# Mutating a nanobody against a Dictyostelium Ras exchange factor

The target is the N-terminal Ras-GEF domain of Ras guanine nucleotide exchange factor R from Dictyostelium discoideum.

Target sequence: GRYVPKAGTLNKLISALTQDNKHDISRYTKTFLLTYQSFTNPWKLMEKLIQRYNVPLDEKPDVRATTQLRVVSFMQTWIERNFNDFDDQLIGQLKEFRTRLLMDNNNDLAVILGGLIKKKE

Starting nanobody, numbered sequentially along the chain: ELQLVESGGGLVQAGGSLTVSCAASGFTGRTLLEHWSRQAPGKERELVATISSKGKINYADTVKGRFTISRDNAKNTLYLQMNSLKPEDTAMYYCARFVYNGPLKEYWGQGTQVTVSG

This is the structural model for those sequences.
């Protein structure tokens, strides 16, 4: 039978995509985006990415900053390569996430995300 | 082509000092964050120091007070001054940066080896 990853496995995949330091992250991201709907869906992926952005409060500031940059970088690739995954509900979640970026004083990231949403609309 | 090239690594005695540098070329976008990371044999890569586009600096606890990150924008070069070196600082040292130029991407250098004996 077909392997269906458990929720913990998806969390590990998201961590690897947002934690990476030397692997061919571009290849991993492209492969993930080509295949992820065989075992999950765009709504769940968005949920997990937002969870990953919400780095624990006791984490070091530099680990938080780099993790958050990698989450947004992944979202950008997802939006650019697979925008057909984004229905009106998911676009609404992107806009809410942009507001969260502003509230967190991640203004550069909010501008990046806002530009991506506008370009695709 | 876009490049980050580390240099200045080498062998140094415990208690000594060494500065590594990272020359950047070909980058035309906005750099949001720069960092040094290191990987010792058999260990996971770890962040050592970060500097943001606005100059905010953070250090890992293991190097705080001994290492200094700095940037020379005119030379497009990132530095890590390492003082009071310990054998535990032995690692491959990598520079990296997050750059927005349409895409937001992280770029890495190939690393420079620092070996602390004694």
């Amino acid at each position: 039978g077909r392997y269906v990853p458990k929720a913990g496995t998806l969390n590990k995949l998201i961590s690897a995509l947002t934690q990476d330091n030397k692997h061919d992250i571009s290849r991993y991201t492209k492969t993930f985006l080509l295949t992820y709907q065989s075992f999950t869906n765009p709504w769940k992926l968005m949920e997990k990415l937002i969870q990953r952005y919400n780095v624990p409060l006791d984490e070091k500031p530099d680990v938080r900053a780099t993790t958050q940059l990698r989450v947004v970088s992944f979202m950008q690739t997802w939006i650019e390569r697979n925008f057909n995954d984004f229905d009106d509900q998911l676009i609404g979640q992107l806009k809410e996430f942009r507001t969260r970026l502003l509230m967190d004083n991640n203004n550069d990231l909010a501008v990046i995300l806002g530009g991506l949403i506008k370009k695709k609309e | 082509e876009l490049q980050l090239v580390e240099s200045g690594g080498g062998l140094v005695q415990a208690g000594g000092s060494l500065t590594v540098s990272c020359a950047a070329s070909g980058f035309t976008g906005r750099t949001l964050l720069e960092h040094w990371s290191r990987q010792a044999p058999g260990k996971e890569r770890e962040l050592v120091a970060t500097i943001s586009s606005k100059g905010k600096i953070n250090y890992a606890d293991t190097v705080k007070g001994r290492f200094t990150i700095s940037r020379d924008n005119a030379k497009n070069t990132l530095y890590l001054q390492m003082n009071s070196l310990k054998p535990e600082d032995t690692a491959m040292y990598y520079c990296a940066r997050f750059v927005y130029n349409g895409p937001l991407k992280e770029y890495w250098g190939q690393g420079t080896q620092v070996t602390v004996s004694g």

All structures and effects on binding described here are computed predictions, not laboratory measurements.

## R30K + N58D + P103V

In the starting nanobody, R30 forms a salt bridge with target D108, N58 rests against target D62, and P103 grazes target Q76. What does R30K + N58D + P103V do?

It comes out ahead in the prediction and becomes the reference, the design on which further mutations are made. K30 keeps the salt bridge and also leans on D108, D58 adds target P61, and V103 still grazes Q76. Binder G102 loses its backbone hydrogen bond to Q76. This design alone cannot show which mutation helps.

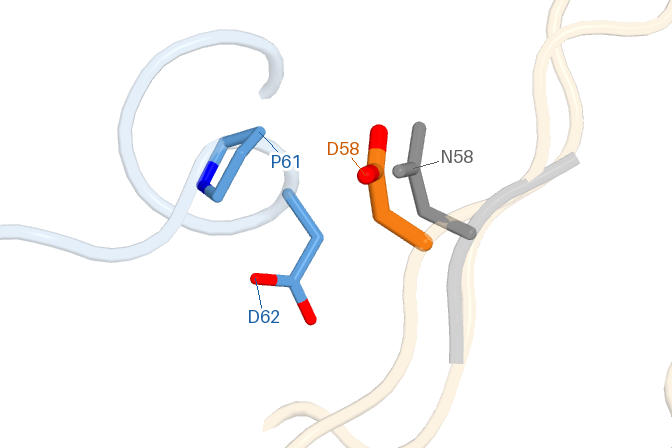
N58D beside target P61 and D62, with the old side chain in gray, the new one in orange and target residues in blue. In every panel, a dashed line is a polar contact in that particular model; only those that persist from model to model count as bonds in the text.

## V103I

Binder V103, in CDR3, only brushes target Q76. Does the extra carbon of V103I matter?

The ranking hardly moves, so valine stays. Isoleucine skims target Q76 and E80, probably too lightly to bury much of its added surface.

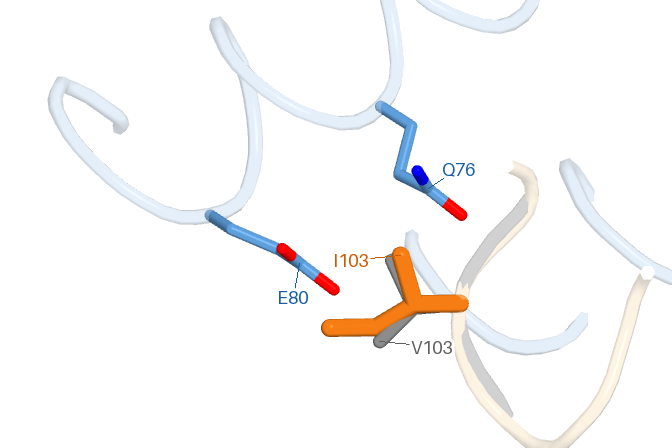
V103I with target Q76 and E80.

## S52D

Binder S52, in CDR2, has no stable contact with the target. What happens when S52D puts a negative charge there?

The prediction is about level with the reference, and the mutation is not kept. Aspartate finds no steady partner either. New contacts elsewhere, including a salt bridge from binder R45 to target D20, bring no net gain.

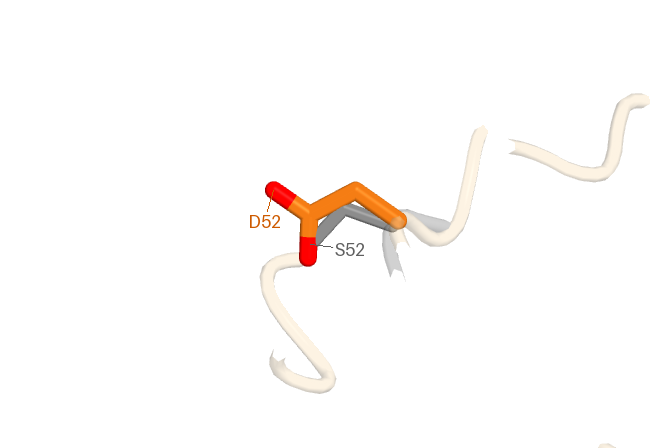
S52D, with no target residue close enough to draw.

## F98I

Binder F98, in CDR3, lies against T66, L69 and R70 on a target helix. How does F98I, which trades the ring for a smaller branched side chain, fare?

It ranks far lower, and phenylalanine stays. Isoleucine still meets T66 and L69 but no longer reaches R70, and binder D61 loses its salt bridge to target K60. Being hydrophobic seems insufficient here: the broad ring probably spans the helix in a way isoleucine cannot.

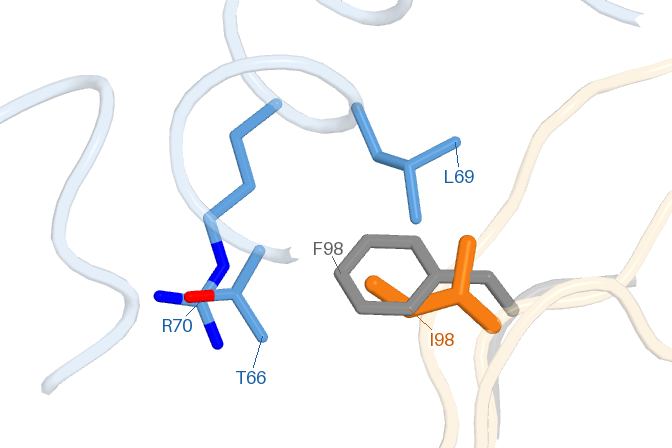
F98I with target T66, L69 and R70.

## D58R

Binder D58, in CDR2, sits against the target loop residues P61 and D62. What follows when D58R reverses its charge?

The design comes out slightly ahead in the prediction and is the new reference. Arginine touches the same residues, while binder T50 loses contact with D62. Removing a negative charge beside an acidic residue plausibly helps, although no salt bridge appears.

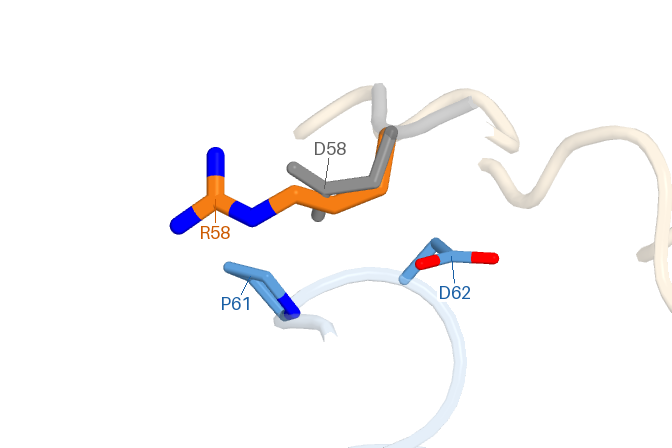
D58R with target P61 and D62.

## R58H

Binder R58 now lies along target P61 and D62. How does the shorter, mostly neutral side chain of R58H compare?

It is expected to reduce affinity, so arginine remains. Histidine keeps both neighbors, but binder L33 loses target A65 and binder R45 loses target N21. The contacts at position 58 itself do not explain the drop.

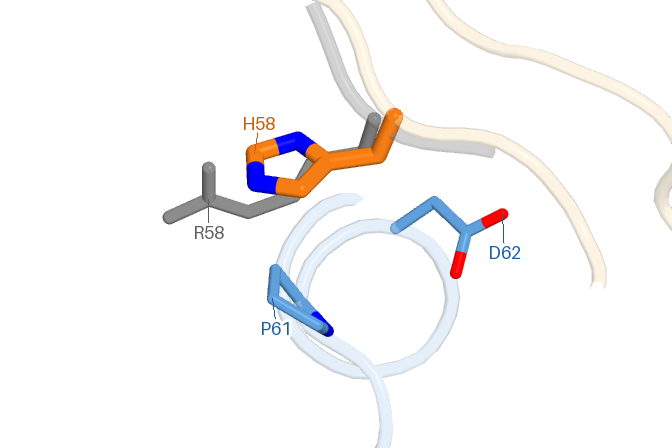
R58H with target P61 and D62.

## F98W + Y100V + V103S

In CDR3, F98 covers target T66, L69 and R70, Y100 leans on target I112, and V103 grazes target Q76. What comes of F98W + Y100V + V103S?

It roughly ties with the reference and is not adopted. W98 holds L69 and R70 while exchanging T66 for target S73, V100 still meets I112, and S103 skims Q76 and I112. Position 98 appears to accept another aromatic ring, though gains and losses among these mutations could cancel.

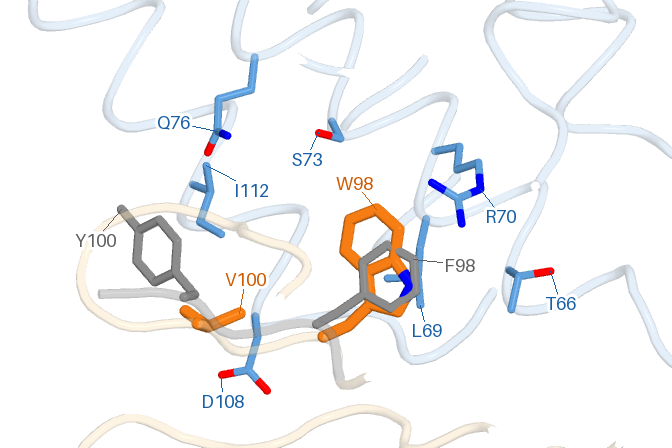
F98W and Y100V with target T66, L69, R70, S73, Q76, D108 and I112.

## Y100W

Binder Y100 rests on the hydrophobic target residue I112. What does the larger ring system of Y100W change?

It ranks slightly higher and is carried forward. Tryptophan has the same partner, and elsewhere binder H35 gains contact with target T66 as a few other contacts lapse. The wider ring may cover I112 more fully.

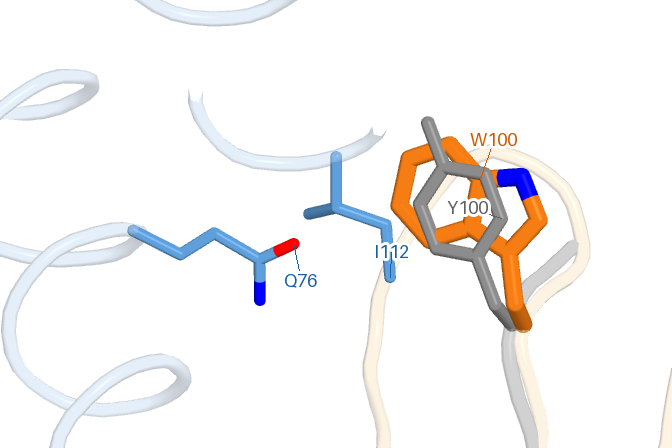
Y100W with target Q76 and I112.

## E106N

Binder E106, in CDR3, forms a salt bridge with target R70 but also sits near the like charge of target D20. What is the balance when E106N removes its charge?

The design falls far behind in the prediction and is dropped. Asparagine makes only glancing contact with R70, and binder W108 no longer lies against D20. The salt bridge is probably worth much more than any relief from repulsion.

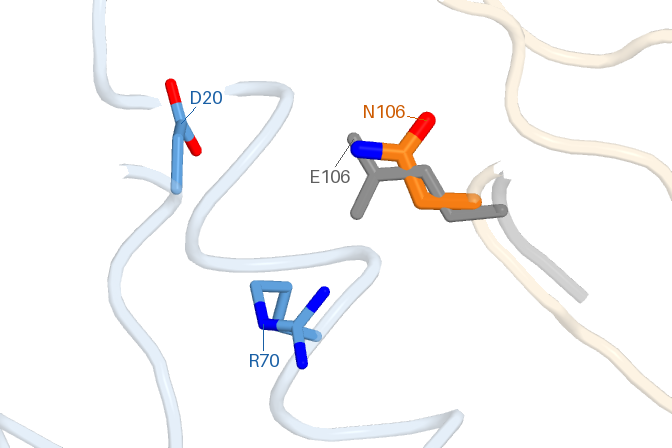
E106N with target D20 and R70.

## K30H + L33Y + V103S

In CDR1, K30 pairs with target D108 and L33 lies on target A65, T66 and L69, while V103 in CDR3 brushes target Q76. Where does K30H + L33Y + V103S land?

It ranks far below the reference, which stands. H30 loses the salt bridge, Y33 keeps leucine's partners, and S103 gains a hydrogen bond to Q76. The missing charge pair or crowding by tyrosine could be responsible, but their effects cannot be separated.

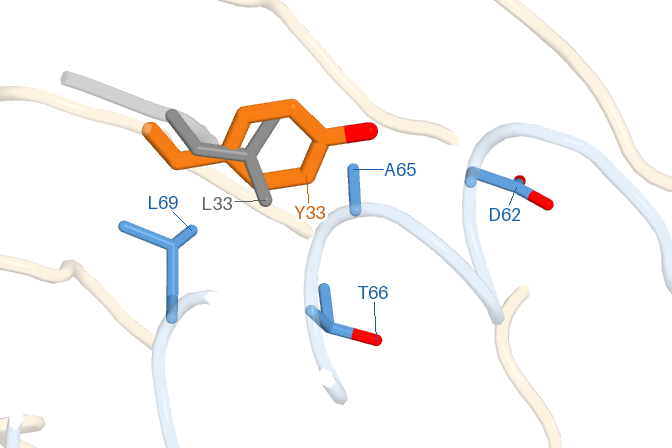
L33Y with target D62, A65, T66 and L69.

## S52D + R58N + W100Y

In the current reference, S52 has no steady partner, R58 only skims target P61 and D62, and W100 covers target I112. What about S52D + R58N + W100Y, which restores the starting residues at 58 and 100?

It comes out behind in the prediction and is set aside. D52 remains unengaged, N58 settles against P61 and D62, and Y100 keeps I112. Binder L33 loses target A65 and T66. Giving up the previously favored arginine and tryptophan is a plausible cause.

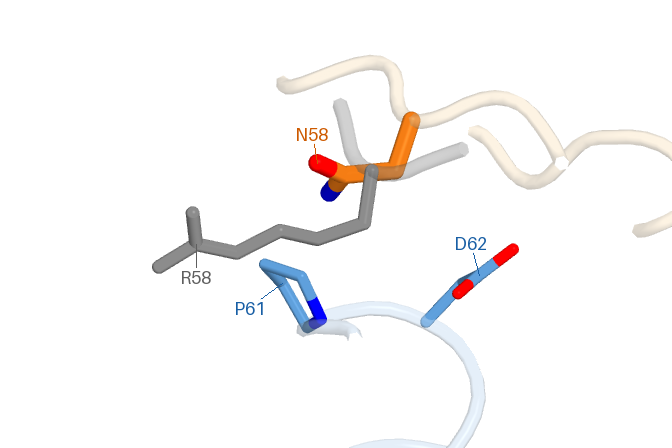
R58N with target P61 and D62.

## E106D

Binder E106 bridges to target R70, close to target D20. What if E106D keeps the charge but shortens the side chain by one carbon?

This is expected to reduce affinity sharply, so glutamate stays. Aspartate retains the salt bridge and even adds a hydrogen bond to target N21, but binder L104 loses target L69 and binder W108 no longer rests on D20. A shorter acid may reach R70 only by shifting its neighbors. Together with E106N, this suggests that length matters and charge alone is not enough.

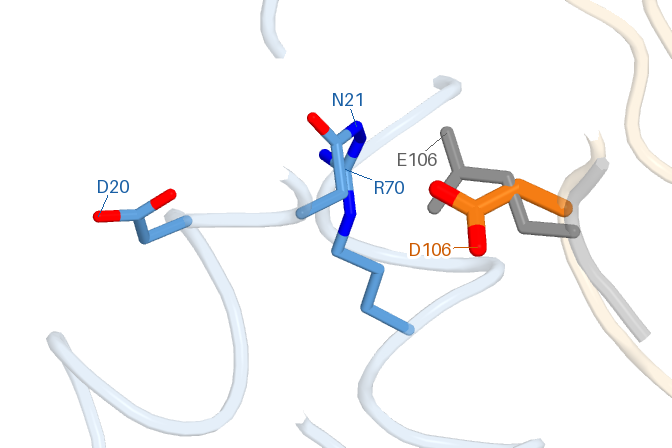
E106D with target D20, N21 and R70.

## V103P

Binder V103 makes only light contact with target Q76. Does returning to the starting proline with V103P make a difference?

The design ranks lower, and valine is retained. Proline grazes Q76 just as valine does, but neighboring binder L104 loses target L69. Proline's constrained backbone may hold CDR3 in a less suitable shape, which suggests that P103V contributes to the first design's gain.

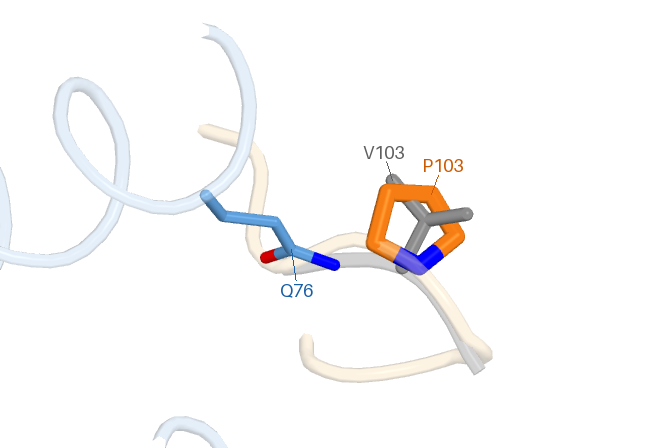
V103P with target Q76.

## V103I alongside R58 and W100

Binder V103 still just brushes target Q76, but the reference now carries R58 and W100. How does V103I fare in this setting?

Again the prediction is essentially unchanged, and so is the reference. Isoleucine only skims Q76. These similar branched side chains probably support the loop equally well.

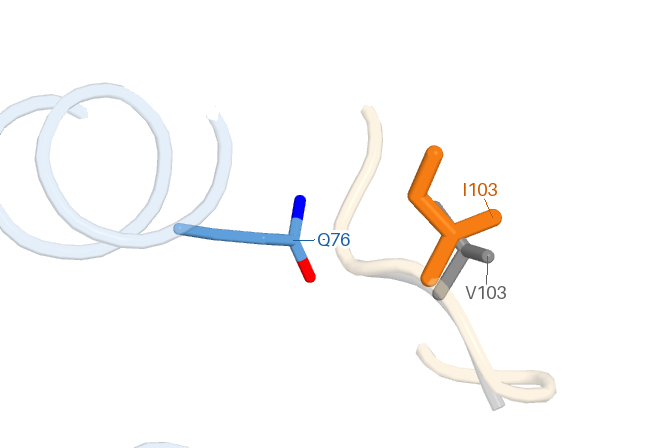
V103I with target Q76.

## I57K

Binder I57, in CDR2, makes no lasting contact with the target. What happens when I57K replaces it with a flexible, charged side chain?

The design comes out behind in the prediction, so isoleucine stays. Lysine gains no steady partner, while binder H35 loses target T66 and binder L104 loses target L69. Direct contacts offer no explanation, though isoleucine may help support the nanobody's own structure.

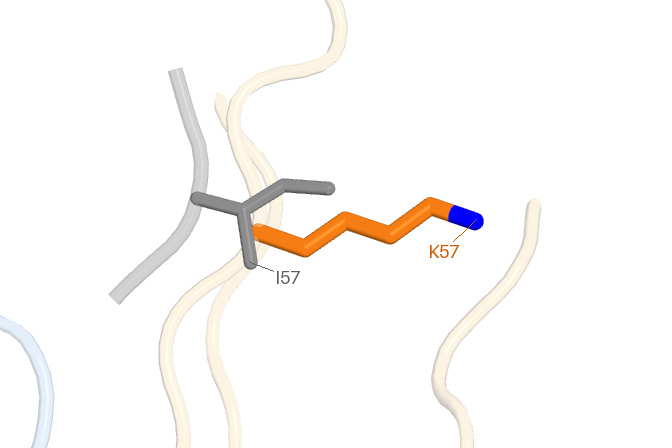
I57K, with no target residue near enough to draw.

## L104S

Binder L104, in CDR3, nestles against target L69, V72 and S73, and its backbone hydrogen bonds to target Q76. What does the small, polar side chain of L104S do here?

It ranks far lower and is discarded. The prediction cannot place the nanobody reliably, so there are no new contacts to interpret. Leucine likely serves as a hydrophobic anchor on the helix, a role serine is poorly suited to fill.

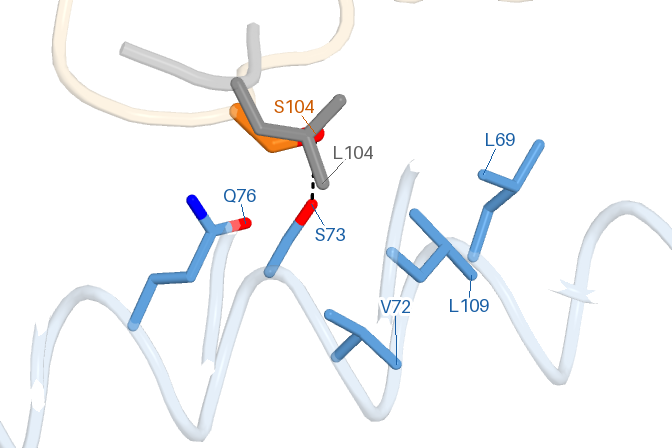
L104S with target L69, V72, S73, Q76 and L109.

## R58N

Binder R58 lightly touches target P61 and D62. What does R58N do on its own?

It is expected to reduce affinity, and arginine is kept. Asparagine makes fuller contact with both residues, yet binder L33 loses target A65 and T66, and binder H35 also loses T66. The same losses appear in S52D + R58N + W100Y, so R58N may account for that result. A closer fit here seems to come at CDR1's expense.

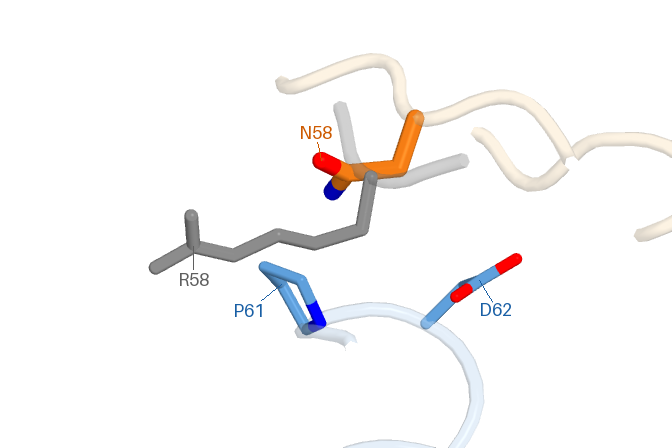
R58N with target P61 and D62.

## H35L + T50S + L104S

Binder H35 rests on target T66, binder T50 grazes the same residue, and binder L104 engages target L69, V72, S73 and Q76. How does H35L + T50S + L104S compare with the reference?

It lands far behind in the prediction, with no reliable placement on the target, and is not kept. L104S alone has the same effect, so little can be learned about H35L or T50S.

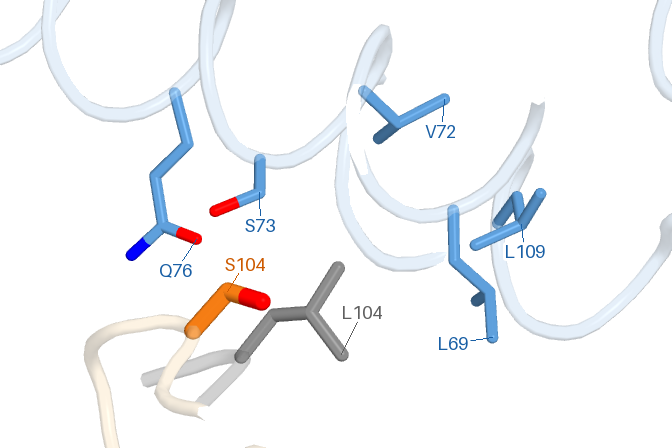
L104S with target L69, V72, S73, Q76 and L109.

## R30K + N58R + Y100W + P103V

The best design overall carries these four changes from the starting nanobody. It ranks far higher than the start, and its interface is predicted with confidence.

Final sequence: ELQLVESGGGLVQAGGSLTVSCAASGFTGKTLLEHWSRQAPGKERELVATISSKGKIRYADTVKGRFTISRDNAKNTLYLQMNSLKPEDTAMYYCARFVWNGVLKEYWGQGTQVTVSG

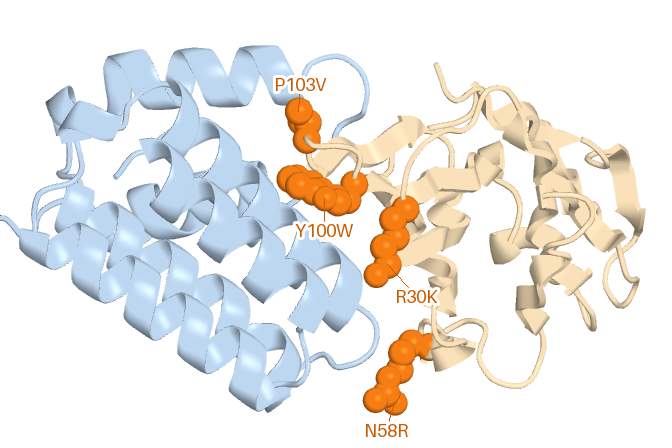
The whole final complex, with the target in pale blue, the binder in pale orange and side chains that differ from the start as orange spheres.

## What this target wants from a binder

The predictions favor hydrophobic coverage of the target helix from A65 to Q76, led by CDR3. That means leucine at binder 104 against target L69, V72 and S73, and an aromatic ring at 98 that reaches target R70. Binder L32, L33 and H35 add contacts along the same helix, and tryptophan at 100 has a slight edge over tyrosine on target I112.

Around this patch, the favored design pairs charges: glutamate at binder 106 with target R70, and lysine at 30 with target D108, although position 30 is never varied alone. Arginine is preferred at 58, near target D62, but aspartate trails only slightly, so charge is unlikely to be the whole reason. Valine or isoleucine suits 103.

The predictions argue against serine at binder 104, isoleucine at 98, a shorter side chain at 106, and histidine or asparagine at 58. They also disfavor proline at 103 and lysine at 57, even though those positions have little or no contact with the target.